Engineer: The target is a polyhydroxyalkanoic acid system family protein from Gammaproteobacteria: MSRIYIQRDHDLDAKTLQQRAENLASQLRSEFGGDYRWEGNTVHYHYSGGIDARLTLQKDDILVDVKLGVLMLMAKKPLERKIHKYLDKHLA

The starting binder is a nanobody, numbered sequentially rather than by an antibody scheme: QVQLVESGGGMVQPGGSLRLSCAASGFTFRDAFLSWVRRAPGKGPEWVSTISPFMGVTSYADSVKGRFTISRDNAKNTLYLQMNSLKPEDTALYYCTAIESIGGFYGGKAYRYWGQGTQVTVSS

Co-folded model of the target and the binder:
């Protein structure tokens, strides 16, 4: 099963980072559907069409782990590029 | 009952533009991979463009890159193809097709649906 794994450094305080992660997840749900929930410092986003993602907020960085369904593998490389742009937009 | 109904075809001069639409019903449109495929006279099917569900990732055949733009409107259950700078070699019957994945990640079923096509003719 294919995954996209992204690690990004940040210098945001915890409160700011948490709010930006909430904005990102809320916008994903609004624009594309699916659902999300928080578990501690991790946002879990699930889209039944083949996206299962975790965004883990840490002191100095952010870990993104995206599990792709079979049909989404056909778009893996350009999808990864769009995910990076989405992270840039919301977590700069 | 699944339906894909194409429209917007017609005759146009070289260099002209057309916008194709595909109205969809009977399946969960927002979850589908959507494509345009064309069939020129006497030729087999040629893939033109695809747009993914999540994030709308697009791809294009080299022959149409830069001239055609695929898009989707999930609120209207409609797929579009904006065709600019049309050439005689773009003359074809254009089909809308969709793949719906049911059962999610772990080996669910995928169903492919086809429209009946709309004719595009590019001629002087």
């Amino acid at each position: 099963m294919s995954r996209i794994y992204i690690q990004r450094d940040h210098d945001l305080d915890a409160k700011t980072l948490q709010q930006r992660a909430e904005n990102l997840a809320s916008q994903l749900r609004s624009e594309f559907g699916g659902d999300y929930r928080w578990e501690g410092n991790t946002v879990h986003y699930h889209y039944s069409g083949g996206i299962d993602a975790r965004l883990t907020l840490q002191k100095d960085d952010i870990l993104v782990d995206v599990k792709l369904g079979v049909l989404m593998l056909m778009a893996k490389k350009p999808l990864e590029r769009k995910i990076h742009k989405y992270l840039d937009k919301h977590l700069a | 009952q699944v339906q894909l109904v194409e429209s917007g075809g017609g005759m146009v001069q070289p260099g002209g533009s057309l916008r194709l639409s595909c109205a969809a019903s009977g399946f969960t449109f927002r979850d589908a991979f959507l494509s345009w495929v064309r069939r020129a006279p006497g030729k087999g099917p040629e893939w033109v463009s695809t747009i993914s569900p999540f994030m709308g990732v697009t791809s294009y055949a080299d022959s149409v890159k830069g001239r055609f733009t695929i898009s989707r409107d999930n609120a209207k259950n409609t797929l579009y193809l904006q065709m600019n700078s049309l050439k005689p070699e773009d003359t074809a019957l254009y089909y809308c097709t969709a793949i719906e994945s049911i059962g999610g990640f772990y080996g669910g079923k995928a169903y492919r649906y086809w429209g009946q096509g709309t004719q595009v003719t590019v001629s002087s």

How does it sit?

Analyst: All the structures and binding effects here are computed predictions, not measurements. The binder's CDR2 lies against a largely hydrophobic patch. Its F54 nestles among target L28, F32, Y45, Y47, I51, M72 and L79, while its M55 and V57 meet the helix carrying target L79 and K82. In CDR1, D31 hydrogen-bonds to target Y47, and F33 covers target L71 and M72. In CDR3, F105 rests across target residues 50 to 52 and 67 to 69. This design is our first reference.

Engineer: Does binding get worse or better with M55Y+V57L?

Analyst: Much worse, most likely. In the reference, binder M55 fits among target F32, L79, K82, I83 and Y86, and binder V57 meets target A75, P78 and L79. Both replacements add bulk, so crowding is plausible, but the candidate has no reliable pose to confirm it.

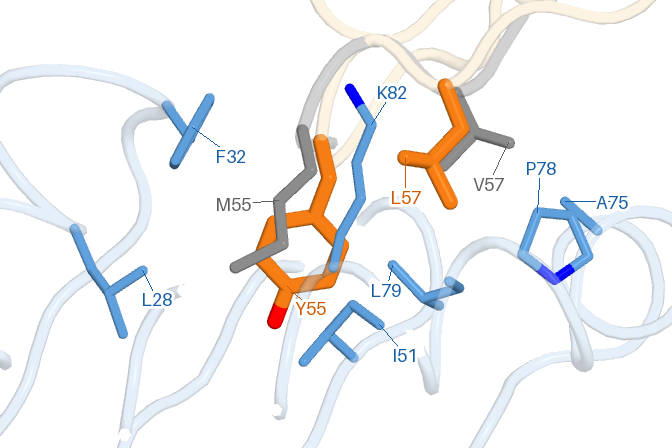
M55Y+V57L overlaid on the reference pose near target F32, P78, L79 and K82, with old side chains gray, new ones orange and target residues blue. These views use one predicted model apiece and draw its polar contacts as dashes; the discussion ignores those that don't recur across predictions.

Engineer: Tell me if D31V+P53M compromises binding.

Analyst: Yes, predicted binding is compromised. Binder D31 bonds to target Y47, and binder P53 touches target Y47 and M72. Valine cannot keep that side-chain bond, and losing proline may loosen CDR2. The new placement is uncertain, and I can't separate the effects.

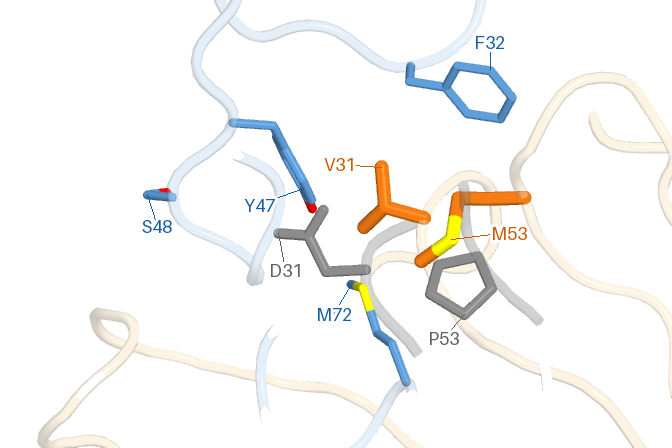
D31V+P53M beside target F32, Y47, S48 and M72.

Engineer: Would D31R+M55F+I99L bind any differently from the reference?

Analyst: Yes, more weakly, by prediction. It reverses a charge beside target Y47, puts a rigid ring where methionine meets the target helices, and reshapes a CDR3 residue that grazes target L71. Without a dependable pose, any of these could be responsible.

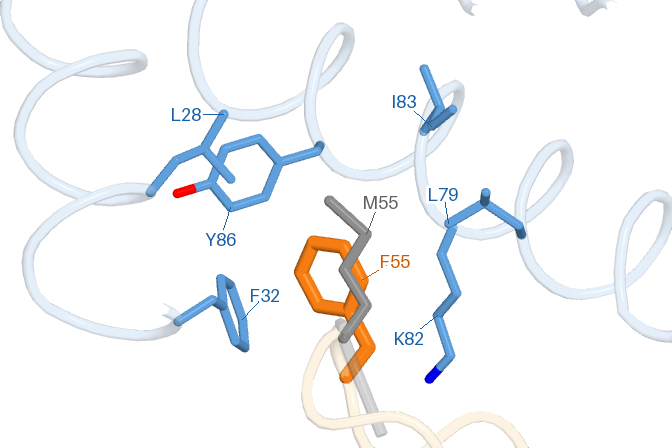
M55F among target F32, L79, K82, I83 and Y86.

Engineer: Is G56Y harmful or helpful?

Analyst: Helpful, the prediction says. This CDR2 glycine offers only a backbone hydrogen bond to target K82. Tyrosine keeps it and adds packing against target F32. Covering that aromatic surface may outweigh the loss of binder R30's backbone bond to target Y47. This candidate becomes the reference.

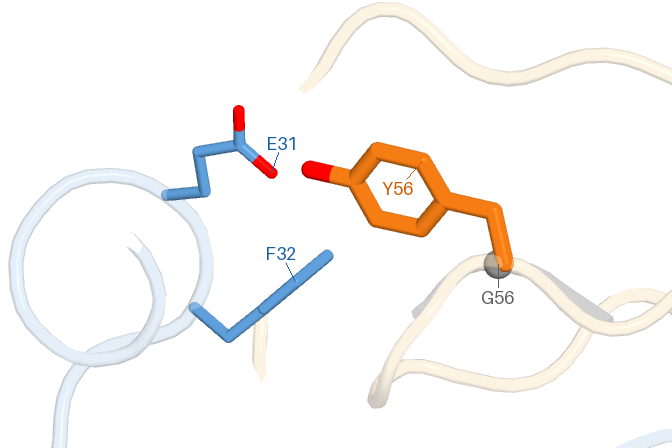
G56Y beside target E31 and F32.

Engineer: What's the effect of F33P on binding?

Analyst: Negative, and predicted to be strongly so. Binder F33 lies on target L71 and M72. Proline has less reach and restricts the backbone, so it may both give up packing and distort CDR1, though no trustworthy pose emerges.

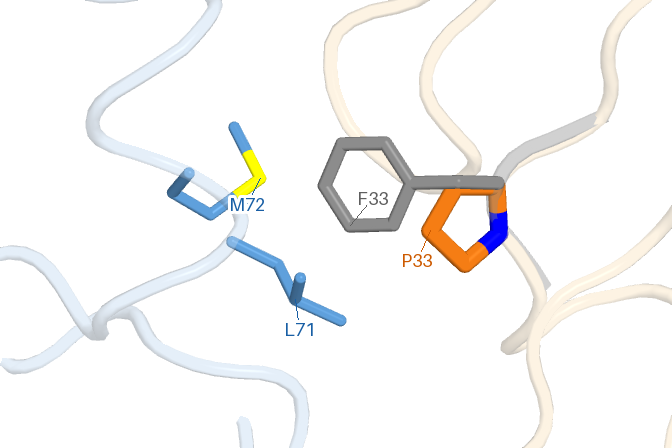
F33P overlaid on the reference pose beside target L71 and M72.

Engineer: Assess whether S52G is likely to gain or lose affinity.

Analyst: It's expected to gain. This CDR2 serine only brushes target M72, and glycine makes no lasting contact, so the contacts don't explain the improvement. Perhaps a polar hydroxyl is unwelcome beside that hydrophobic side chain. The reference now carries S52G+G56Y.

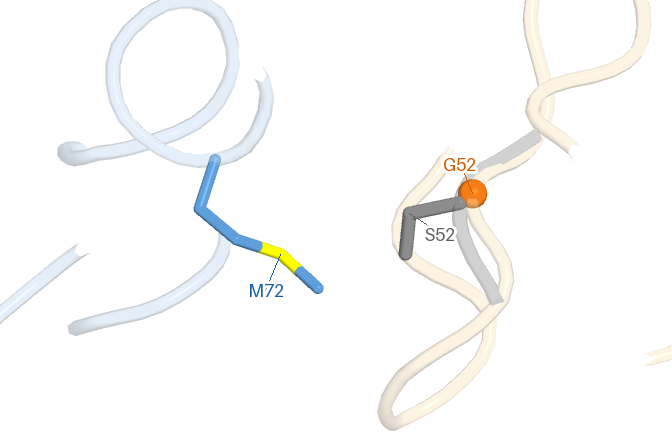
S52G beside target M72.

Engineer: Does binding get worse or better with D31S?

Analyst: Most likely neither; the prediction is about level. Aspartate's hydrogen bond to target Y47 gives way to a glancing touch from serine, which suggests the bond contributes little overall. The reference keeps D31.

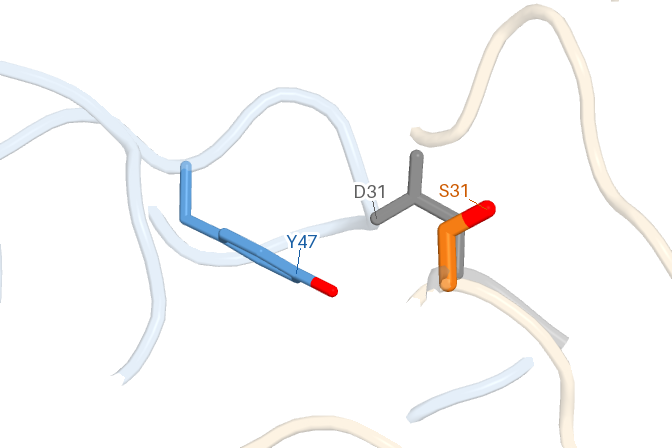
D31S beside target Y47.

Engineer: Tell me if Y56M+T58A+F105W compromises binding.

Analyst: Yes, severely, according to the prediction. Binder Y56 leans on target F32, binder T58 skims target P78, and binder F105 spans target H46, G50, I51, D52, K67, L68 and G69. Glycines let a ring lie close to the backbone, and tryptophan may be too large for that fit. But the pose is unresolved, and the other replacements could matter too.

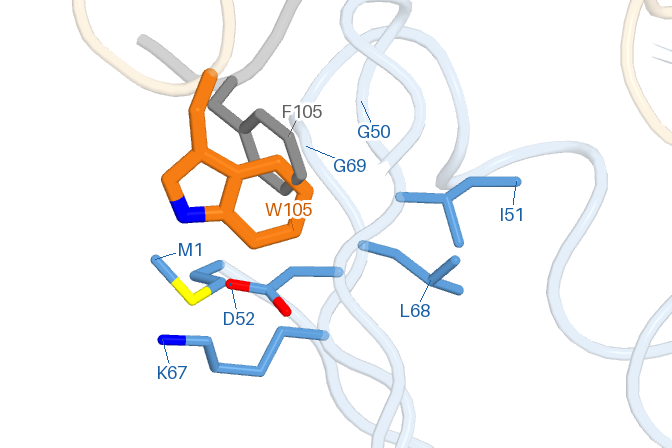
F105W near target G50, I51, D52, K67, L68 and G69.

Engineer: Would F33Y+I99Y+Y106W bind any differently?

Analyst: Yes, it's predicted to bind far more weakly. Binder F33 covers target L71 and M72, binder I99 grazes that same leucine, and binder Y106 now lightly touches target K67 and V70. Enlarging all three may overcrowd this stretch, although the candidate can't be placed reliably.

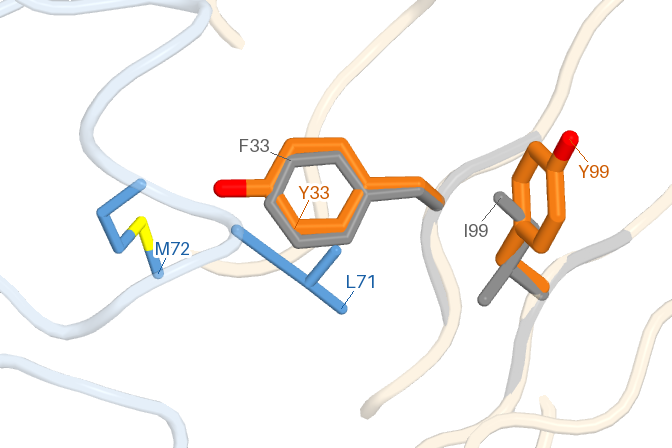
F33Y+I99Y overlaid on the reference pose near target L71 and M72.

Engineer: Is D31L+F54I harmful or helpful?

Analyst: Very harmful, going by the prediction. Binder F54 fills a pocket lined by target F32, Y45, Y47, I51, M72 and L79, which a smaller, branched isoleucine may fill poorly. Since D31S gives up the bond to target Y47 at little cost, I suspect F54I, but it isn't isolated and the new contacts are uncertain.

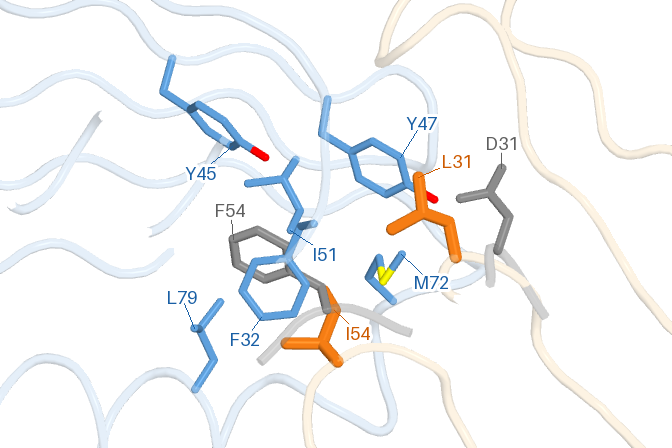
D31L+F54I near target F32, Y45, Y47, I51, M72 and L79.

Engineer: What does F54W+Y56I+F105W do to binding?

Analyst: Negative, with a large predicted loss. Both extensively packed phenylalanines grow, and the tyrosine ring against target F32 disappears. No convincing pose results. Being aromatic may not suffice at binder positions 54 and 105 if the shape doesn't match.

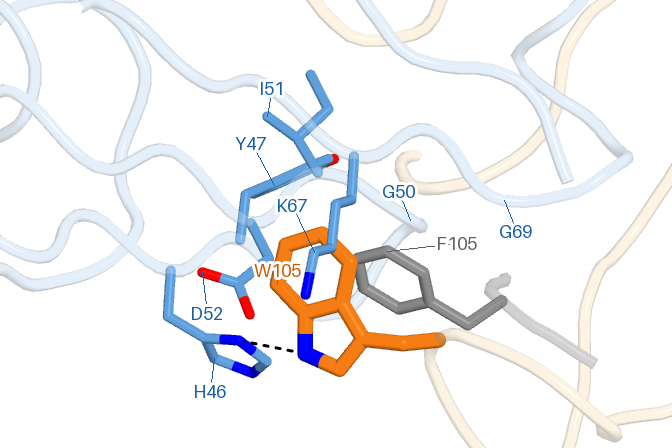
F105W near target H46, Y47, G50, I51, D52, K67 and G69.

Engineer: Assess whether M55Y alone is likely to gain or lose affinity.

Analyst: It's expected to lose a great deal, and here a single replacement is responsible. Flexible methionine can bend among target F32, L79, K82, I83 and Y86. A rigid ring with a polar tip presumably cannot, though where tyrosine would settle is unclear.

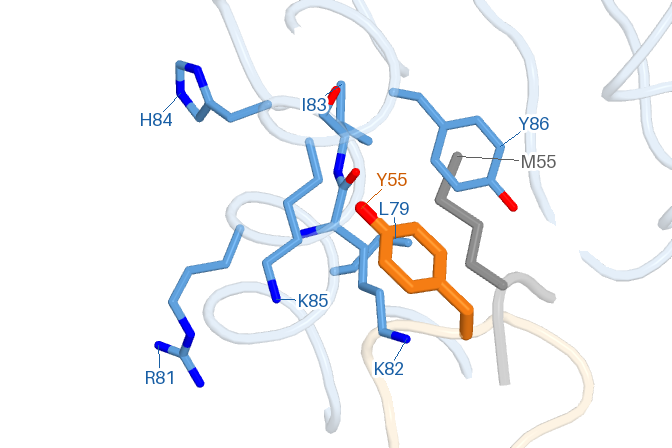
M55Y overlaid on the reference pose near target L79, K82, I83 and Y86.

Engineer: Is binding worse or better with M55F+V57L?

Analyst: Much worse, most likely, and the modelled placement is unreliable. Binder M55 again gives way to a ring, while binder V57, against target P78 and L79, grows. Phenylalanine has no hydroxyl, so ring shape may be the common difficulty at 55, though V57L could contribute.

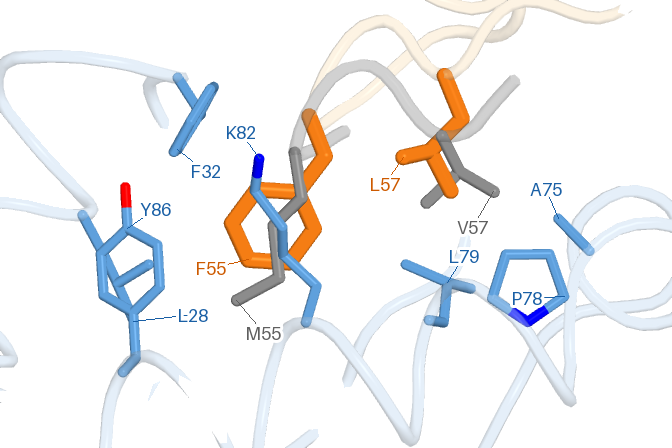
M55F+V57L near target F32, P78, L79, K82 and Y86.

Engineer: Tell me if R30F+P53V+V57W compromises binding.

Analyst: Yes, computed binding suffers badly. Binder R30 only skirts target E31, F32, G33 and Y47, while binder P53 rests on target M72 and binder V57 on target P78 and L79. Losing proline could reshape the loop, and tryptophan could collide with the helix, but there's no firm pose to decide from.

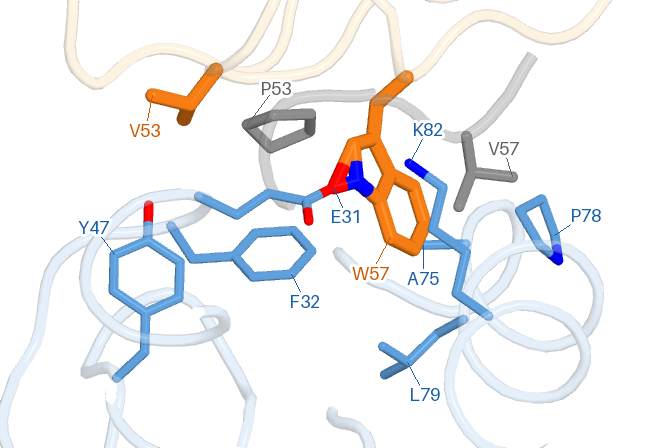
P53V+V57W near target F32, Y47, A75, P78 and L79.

Engineer: Would F33V+G52L+A110E bind any differently from the reference?

Analyst: Yes, far more strongly, by prediction. Binder V33 keeps target L71 and trades target M72 for M74. Binder L52 reaches target M72 and A75, where glycine makes no steady contact, and E110 in CDR3 gains packing on target V70 that alanine lacks. Elsewhere, binder F54 gains target L28 and loses M72, binder V57 gains target K82, binder I99 gains target M74, and binder M55 loses target L79.

Shrinking position 33 may make room for leucine, which should suit this nonpolar surface better than the original serine. No replacement can take the credit alone, and all three enter the reference.

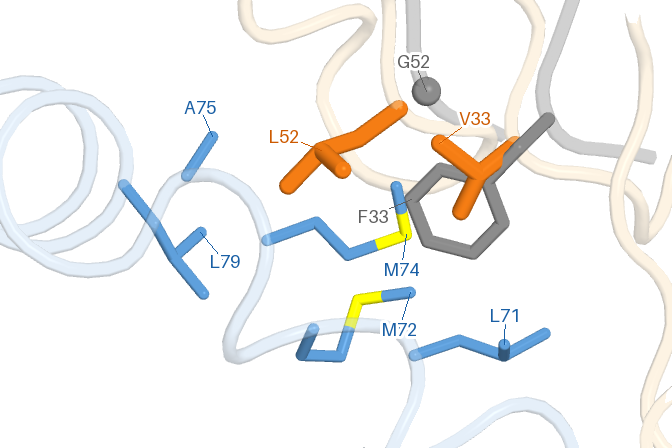
F33V+G52L near target L71, M72, M74, A75 and L79.

Engineer: Is D31M+Y106P harmful or helpful?

Analyst: Helpful, as modelled. Binder M31 lies against target Y47 in place of aspartate's hydrogen bond. Binder Y106 touches target M1 in the reference, whereas proline has no persistent contact. Its neighbor F105 gains backbone hydrogen bonds to target H46 and S48 and packing on S48, while giving up packing on target H46 and a backbone bond to target V70. Proline may set CDR3 into that arrangement, and methionine suits an aromatic face, but their shares are unknown. Both are kept.

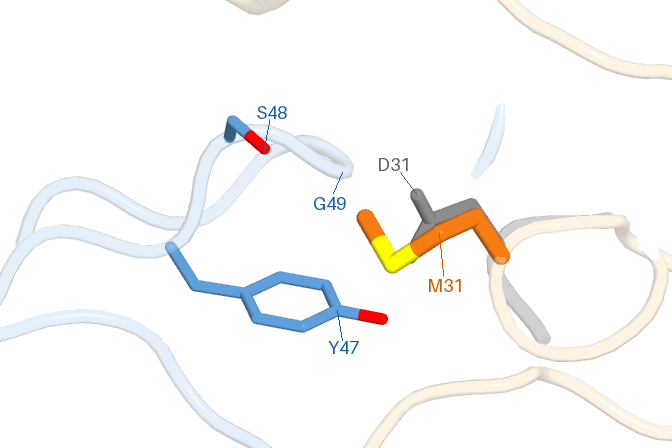
D31M beside target Y47, S48 and G49.

Engineer: Which design comes out best overall?

Analyst: That candidate, which is the start with D31M+F33V+S52L+G56Y+Y106P+A110E. It is predicted to bind far better than the start, with a confidently modelled interface. Its sequence is: QVQLVESGGGMVQPGGSLRLSCAASGFTFRMAVLSWVRRAPGKGPEWVSTILPFMYVTSYADSVKGRFTISRDNAKNTLYLQMNSLKPEDTALYYCTAIESIGGFPGGKEYRYWGQGTQVTVSS

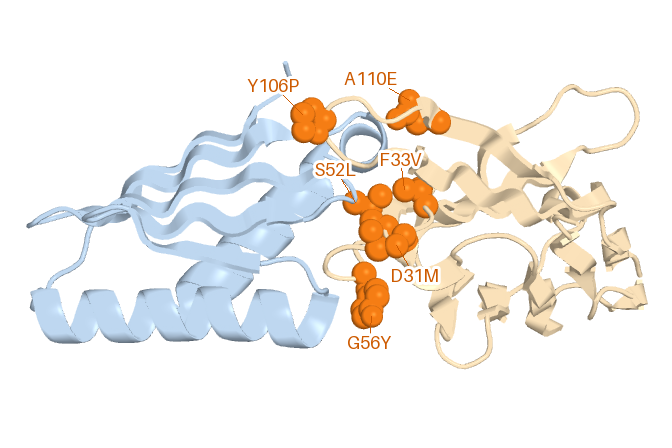
The final complex, with the target pale blue, the binder pale orange and side chains that differ from the start as orange spheres.

Engineer: So what does this target want from a binder?

Analyst: The predictions favor a closely fitted, hydrophobic CDR2. That means phenylalanine at 54 in the pocket by target Y45 and Y47, flexible methionine at 55 against target I83 and Y86, tyrosine at 56 on target F32, and compact proline and valine at 53 and 57. In CDR3, they favor phenylalanine at 105, lying over target G50 and G69.

Around that core, they favor valine at 33 with leucine at 52, covering the surface from target L71 to A75. Binder I99 and E110 sit alongside, both touching target L71 in the final design. Methionine at 31 and proline at 106 are favored together. These surrounding replacements are supported only as combinations.

The clearest things to avoid are tyrosine at 55 and proline at 33, each costly alone. Combinations that put phenylalanine at 55, enlarge V57, or replace P53, F54 or F105 also fare poorly, though the blame is less certain. Added bulk appears most useful where the binder leaves hydrophobic target surface uncovered, and risky where a side chain already fits closely.